Researcher: The binder covers a mostly helical surface of the chemotaxis protein CheX, where methionines and other hydrophobic residues lie between acidic side chains. It is a 64-residue minibinder, and these are the sequences.

Target: MTIDEQTLQQVVSDVCTGMLGLELEPSEHSGCDESDALSAVIRISGDWDSLIQVLTPRRTAVAIASNMFAMSEEELSEAEIRDAVGEIVNMVGGNLKGIVEGDSALSLPCVGECVGAAPFDSTFNGLMVSNRCQGDPLIVRVLDRTVYT

Starting binder: MLEVFREQAKRLFRIIYDKVKNPEDREKKYEVRKKNIRNYFGKKGYSDEEIEKMIKEVLEEVES

Backbone model:
């Protein structure tokens, strides 16, 4: 089964709106200021092999963390802000894993400020959805590495 | 279906369990999360019984 933009958008909505109660609006612009952005990447391996990235400016990450942990922004640590972005990518990955056929496994997420590194650099031209989450950008990208049959 | 979302709910409740040590504060934060889940999955057509069973099972697992 092939993941398309509609499916990816629905998965992101299920995670952000469904589980977390965040406001989410699809966006036509996929820009994110990389200078303050956080990137979380997770790998699905096995019968389906993919990398999944969630990319947010820091202000989005703070808003998500505040909501996810039910804490004020002033109470959040740097680790909690990073953990929140990691949990988003983990939930998105888990949903995608549940949709695809075959046996597969999720990695642990890797969260950092190394935005724009390959394969998710400025040359990326794969599956992607853009939203405004709590008013600020939330970008999700998927690189399907499976050799097709 | 609801099984896929069950694992996600468990992860979110476990985050609250791990982060919020005061039992009264923890219960308040659980109630916020329960409200979100009920509202969203009620709109998707899951019955109240299905949703409440999932929440109960998940919290039992988190706190075990």
């Amino acid at each position: 089964m092939t993941i398309d933009e509609q499916t990816l958008q629905q998965v992101v909505s299920d995670v952000c709106t469904g589980m977390l109660g965040l406001e989410l609006e699809p966006s036509e612009h996929s820009g994110c200021d990389e200078s303050d952005a956080l990137s979380a990447v997770i790998r699905i391996s096995g019968d389906w092999d993919s990398l999944i990235q969630v990319l947010t400016p820091r202000r989005t990450a703070v808003a998500i963390a505040s909501n996810m942990f039910a804490m004020s922004e002033e109470e959040l640590s740097e680790a909690e802000i990073r953990d929140a972005v990691g949990e988003i990518v983990n939930m998105v990955g888990g949903n995608l894993k549940g949709i695809v056929e075959g046996d597969s496994a999720l990695s642990l997420p890797c969260v950092g400020e190394c935005v724009g590194a390959a394969p998710f650099d400025s040359t990326f031209n794969g599956l992607m959805v853009s939203n405004r989450c709590q008013g600020d950008p939330l970008i999700v990208r998927v690189l399907d590495r499976t050799v097709y049959t | 279906m609801l099984e896929v979302f069950r694992e996600q709910a468990k992860r979110l409740f476990r985050i609250i369990y791990d982060k919020v040590k005061n039992p009264e504060d923890r219960e308040k934060k659980y109630e916020v999360r329960k409200k979100n889940i009920r509202n969203y999955f009620g709109k998707k057509g899951y019955s109240d019984e299905e949703i409440e069973k999932m929440i109960k099972e998940v919290l039992e697992e988190v706190e075990s």

Modeller: Every structure and binding outcome here comes from prediction, and none from measurement. Initially, binder helix 1 lies across the target's M19, M91 and F69, while helix 2 reaches from A70 to D14. Each round substitutes binder residues in the parent, the best design so far.

Researcher: What does N22D do?

Modeller: It scores above the start and becomes the parent. Neither side chain at this loop position holds a contact with the target. Binder R33 gains a hydrogen bond to target N67, but the link to the substitution is unclear.

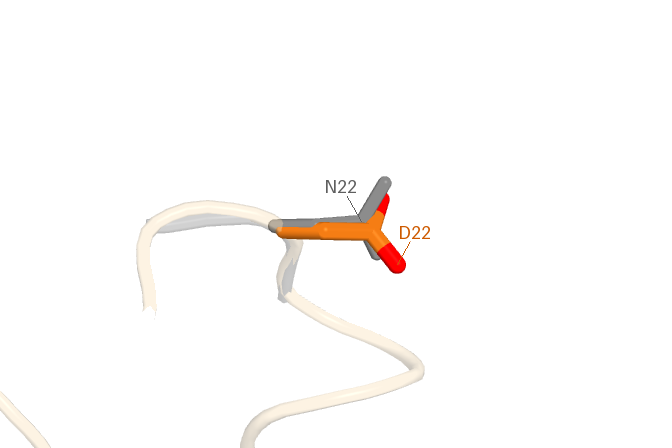
N22D, with no target residue near enough to draw; in close-ups the old side chain is gray, the new one orange and target residues blue. Each close-up shows one of several predicted models, with close polar atoms joined by dashes; some don't hold up in repeat predictions, and the text doesn't count them.

Researcher: And Q8I, in helix 1?

Modeller: It is predicted to weaken binding, so the parent stays. Glutamine packs against target M19 and M91 and hydrogen-bonds to the M91 backbone. Isoleucine, whose side chain cannot form that bond, keeps only the M91 packing, and the binder shifts on the target.

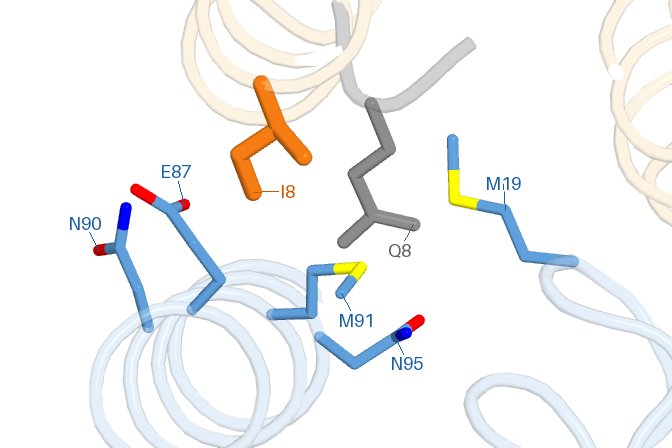
Q8I with target M19, E87, N90, M91 and N95.

Researcher: What about Q8N?

Modeller: The predicted effect is positive, and N8 is carried forward. Asparagine retains the packing on target M19 and M91 while trading the backbone hydrogen bond for one to target N95. Binder L12 and K19 also gain contacts with target M68 and F69, respectively. A short amide seems to suit this partly polar spot.

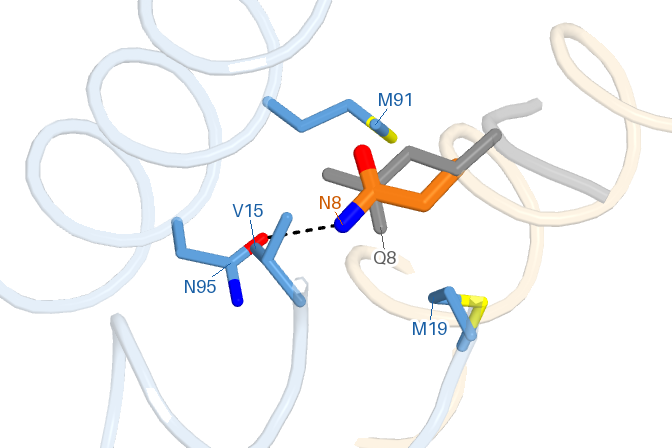
Q8N with target V15, M19, M91 and N95.

Researcher: How does Y40L fare in helix 2?

Modeller: It is predicted to boost binding and joins the parent. Tyrosine hydrogen-bonds to target Q10 and D14 and rests on D14, T17 and G18. Leucine gives up those bonds and packs on D14, G18 and M19. A compact hydrophobic group beside the methionine may be worth more here, though contacts also rearrange along helix 1.

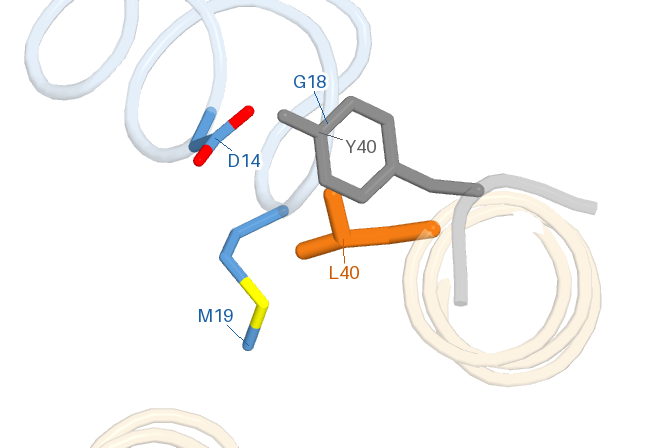
Y40L with target D14, G18 and M19.

Researcher: One turn along, what happens with K44S?

Modeller: It scores far below the parent and is discarded. Lysine forms a salt bridge with target D14, whereas the short, uncharged serine makes no lasting contact. Losing that charge pair is the likely cost.

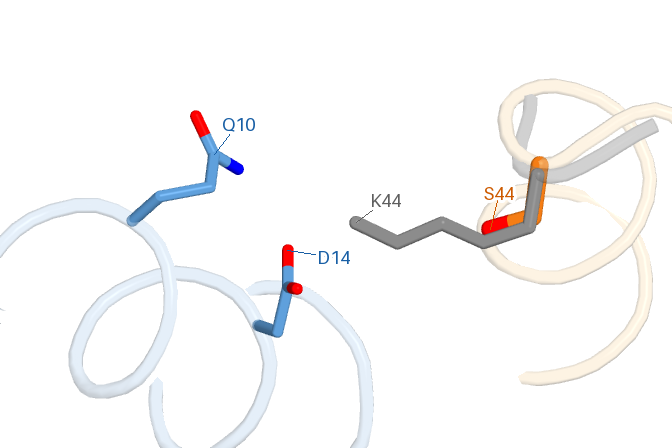
K44S with target Q10 and D14.

Researcher: What does I15V change?

Modeller: It is predicted to diminish binding sharply, so I15 remains. Isoleucine spans target M68 and F69, but valine, one carbon smaller, reaches only F69. This hydrophobic patch apparently needs the extra reach.

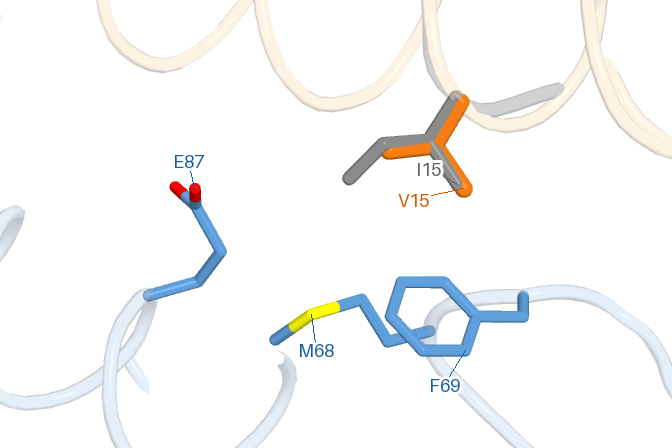
I15V with target M68, F69 and E87.

Researcher: What about F5Y+I16L+K29H+E31D together?

Modeller: The combination is predicted to strengthen binding and becomes the parent. Binder F5 only grazes target M19 and N95, while tyrosine adds a hydroxyl and hydrogen-bonds to target D14. L16 brushes target M68 and A70, where isoleucine had no stable contact. H29 rests on A70 as lysine did, and position 31 stays off the interface. Binder I15 also gains packing on target E87. Since the substitutions arrive together, none can take the credit alone.

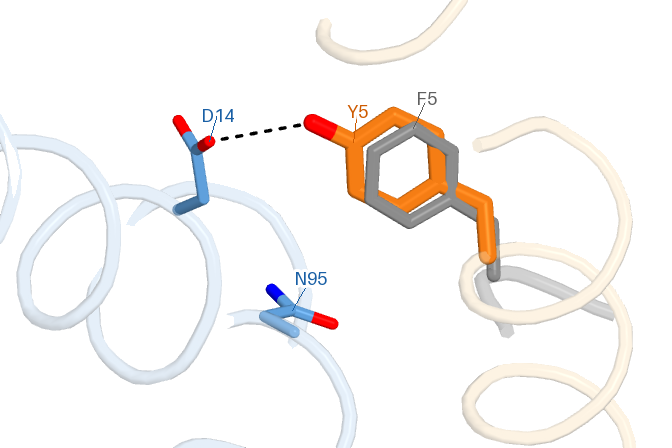
F5Y, from the combined substitutions, with target D14 and N95.

Researcher: And L16T on that parent?

Modeller: The predicted effect is strongly negative, and leucine stays. Threonine still skims target M68 but loses the faint touch on A70. So small a contact change hardly explains the result. Threonine is more polar and less favorable in a helix, which could unsettle the binder itself.

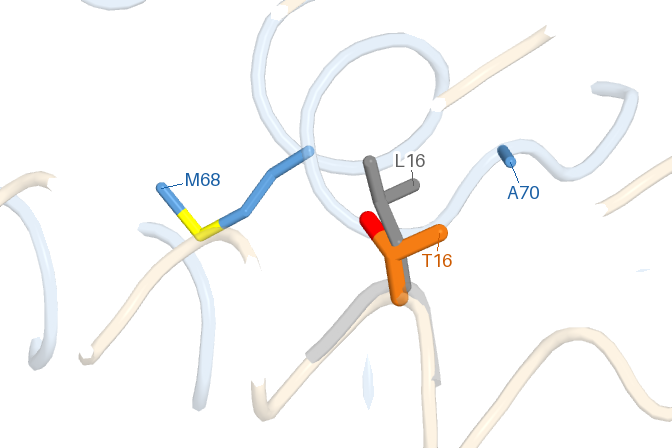
L16T with target M68 and A70.

Researcher: Where does K19I land?

Modeller: It scores below the parent and is set aside. Binder K19 lies against target F69 and E80 and forms a salt bridge with E80. Isoleucine packs on F69 and M71 instead, and the new hydrophobic contact apparently cannot repay the lost charge pair.

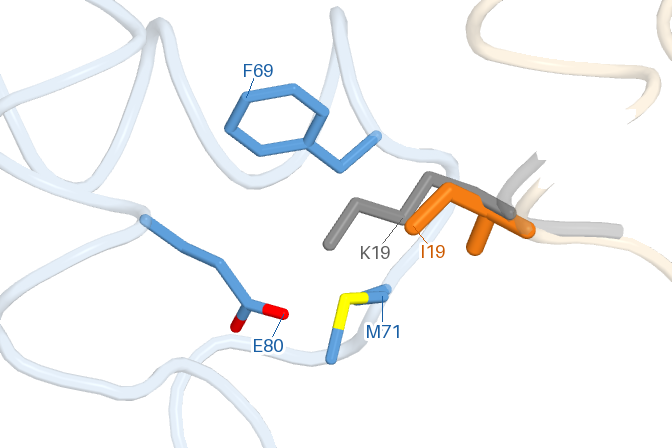
K19I with target F69, M71 and E80.

Researcher: What comes of Y5W?

Modeller: Binding is predicted to weaken, so tyrosine is retained. Tryptophan packs on target D14, V15, M19 and N95 and hydrogen-bonds to N95. However, tyrosine's bond to D14 disappears, as does the bond from binder N8 to N95. The larger ring may be competing with a neighbor for the same partner, so more contact need not help.

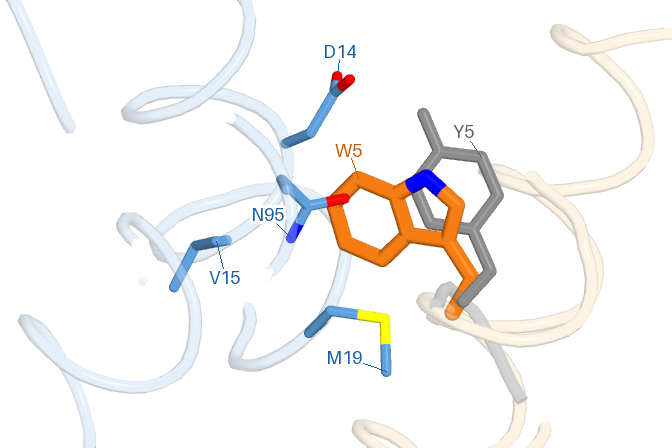
Y5W with target D14, V15, M19 and N95.

Researcher: And N36S, in helix 2?

Modeller: Its predicted effect is negative, leaving the parent unchanged. Asparagine hydrogen-bonds to the backbone of target M19, while serine only hovers at the stretch from G18 to G21. It is polar too, but probably too short to make that bond.

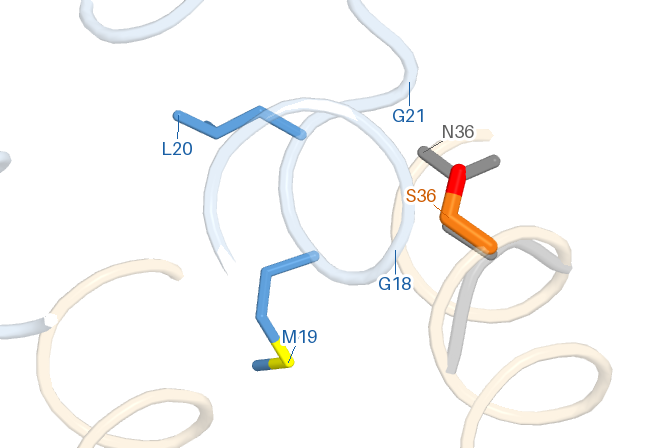
N36S with target G18, M19, L20 and G21.

Researcher: How does R11Y compare?

Modeller: It scores far below the parent, and arginine stays. Tyrosine still packs on target E87, but a neutral hydrogen bond replaces the salt bridge. Along helix 1, binder V4, N8 and I15 lose contacts with target G94, N95 and E87, respectively, although Y5 and N8 gain packing on M19. Both the lost charge and this rearrangement could contribute.

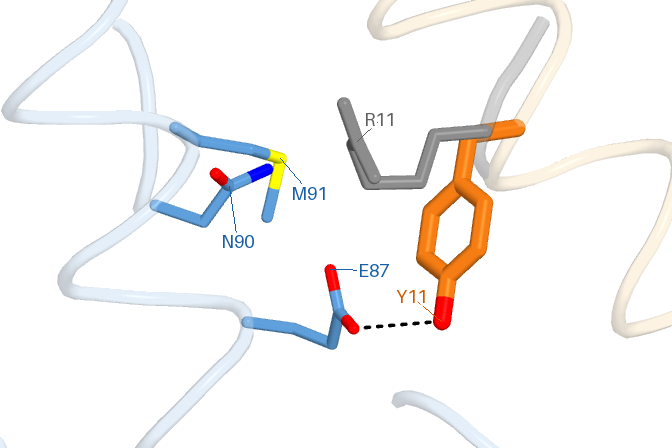
R11Y with target E87, N90 and M91.

Researcher: Back at position 19, what does K19L do?

Modeller: It is predicted to weaken binding greatly and is dropped. Leucine keeps only the contact with target F69, and binder I15 loses its packing on target E87. Both hydrophobic replacements forfeit the E80 salt bridge, which suggests that lysine's charge matters.

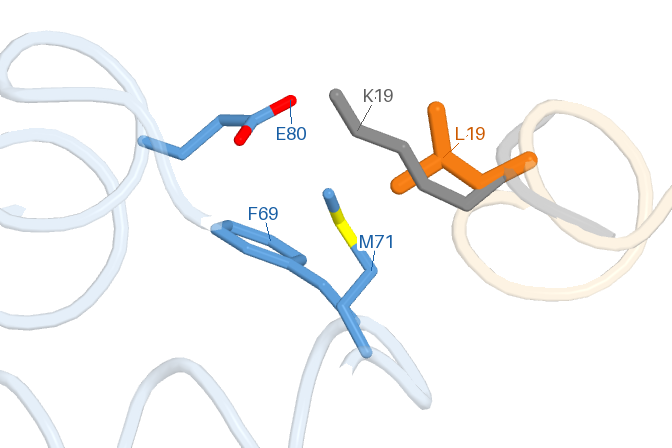
K19L with target F69, M71 and E80.

Researcher: What about I37M?

Modeller: It scores below the parent, so isoleucine remains. Both side chains pack on target M19, and binder F41 even gains a contact there. The contacts do not account for the decline.

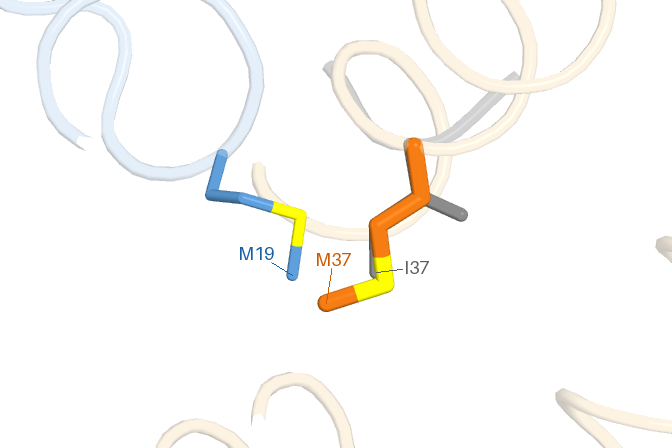
I37M with target M19.

Researcher: And V4L, near the start of helix 1?

Modeller: This is predicted to diminish binding and is not kept. Valine nestles against target G94 and N95, whereas leucine touches G98 instead. Glycine lets a neighboring helix approach closely, and the smaller valine may fit that space better.

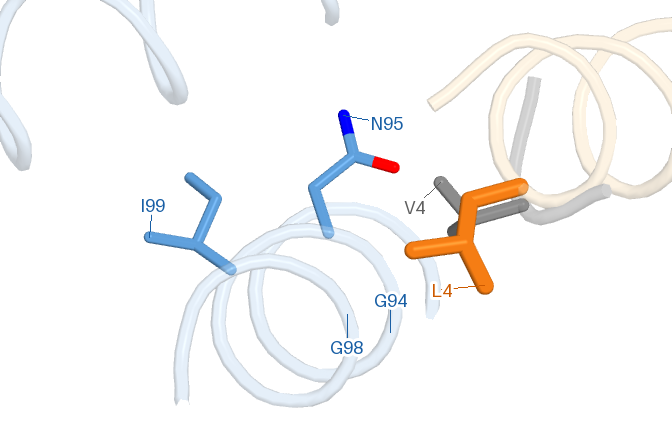
V4L with target G94, N95, G98 and I99.

Researcher: What is the effect of R33W?

Modeller: The predicted effect is negative, and R33 stays. Arginine hydrogen-bonds to both the backbone and the side chain of target N67. Tryptophan exchanges these bonds for packing on target L20 and M68, which seems a poor trade for a long, flexible hydrogen-bond donor.

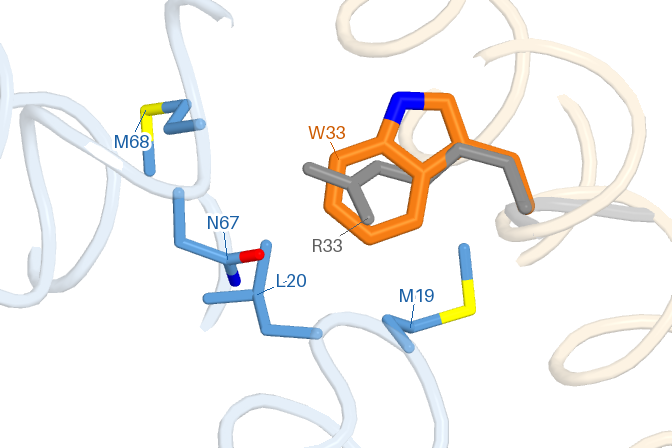
R33W with target M19, L20, N67 and M68.

Researcher: How about I15L?

Modeller: It scores about level with the parent, which keeps I15. Leucine covers target M68, F69 and E87 just as isoleucine does. Taken with the valine result, this suggests that size matters more here than where the side chain branches.

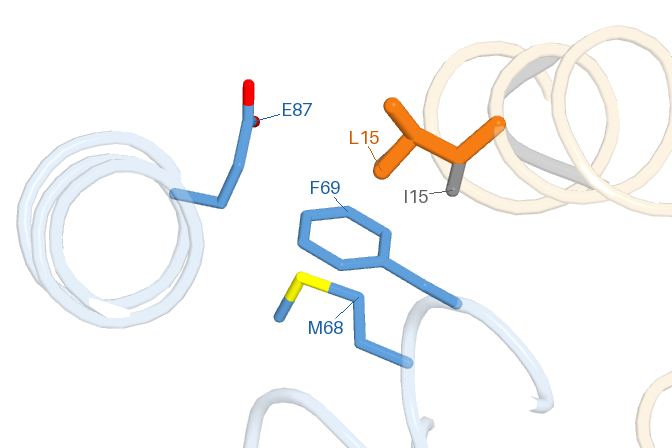
I15L with target M68, F69 and E87.

Researcher: And L16F?

Modeller: Binding is predicted to diminish, so the parent stands. Phenylalanine packs more firmly on target A70 but loses leucine's light touch on M68, and binder I15 loses target E87. The ring may be too bulky here, while threonine may be too small or polar.

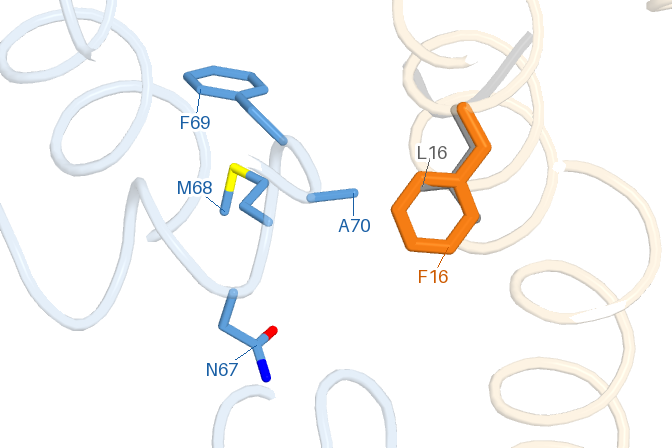
L16F with target N67, M68, F69 and A70.

Researcher: Which design is best overall?

Modeller: The one carrying F5Y+Q8N+I16L+N22D+K29H+E31D+Y40L. It scores far above the start, and its interface is predicted with confidence.

Final binder: MLEVYRENAKRLFRILYDKVKDPEDREKHYDVRKKNIRNLFGKKGYSDEEIEKMIKEVLEEVES

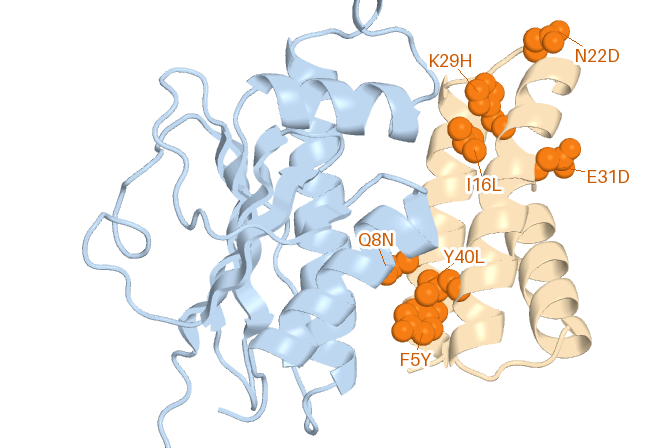
The final complex, with the target pale blue, the binder pale orange and side chains that differ from the start as orange spheres.

Researcher: What does this target want from a binder?

Modeller: The predictions favor medium-sized hydrophobic side chains in the middle. Binder L12, I37 and L40 gather around target M19, with L12 also reaching L20 and M91. Isoleucine or leucine at binder position 15 covers target M68 and F69, with leucine preferred next door at 16, and a small V4 sits against target G94.

Around this center they favor positive charges, with binder R11 facing target E87, K19 facing E80 and K44 facing D14. They also favor hydrogen bonds from binder Y5 to target D14, N8 to N95, R33 to N67 and N36 to the M19 backbone.

The changes to avoid, by these predictions, are neutralizing any of those salt bridges, shrinking binder positions 15, 16 or 36, adding bulk at 4, 5 or 16, and trading the hydrogen bonds at 8 or 33 for hydrophobic packing.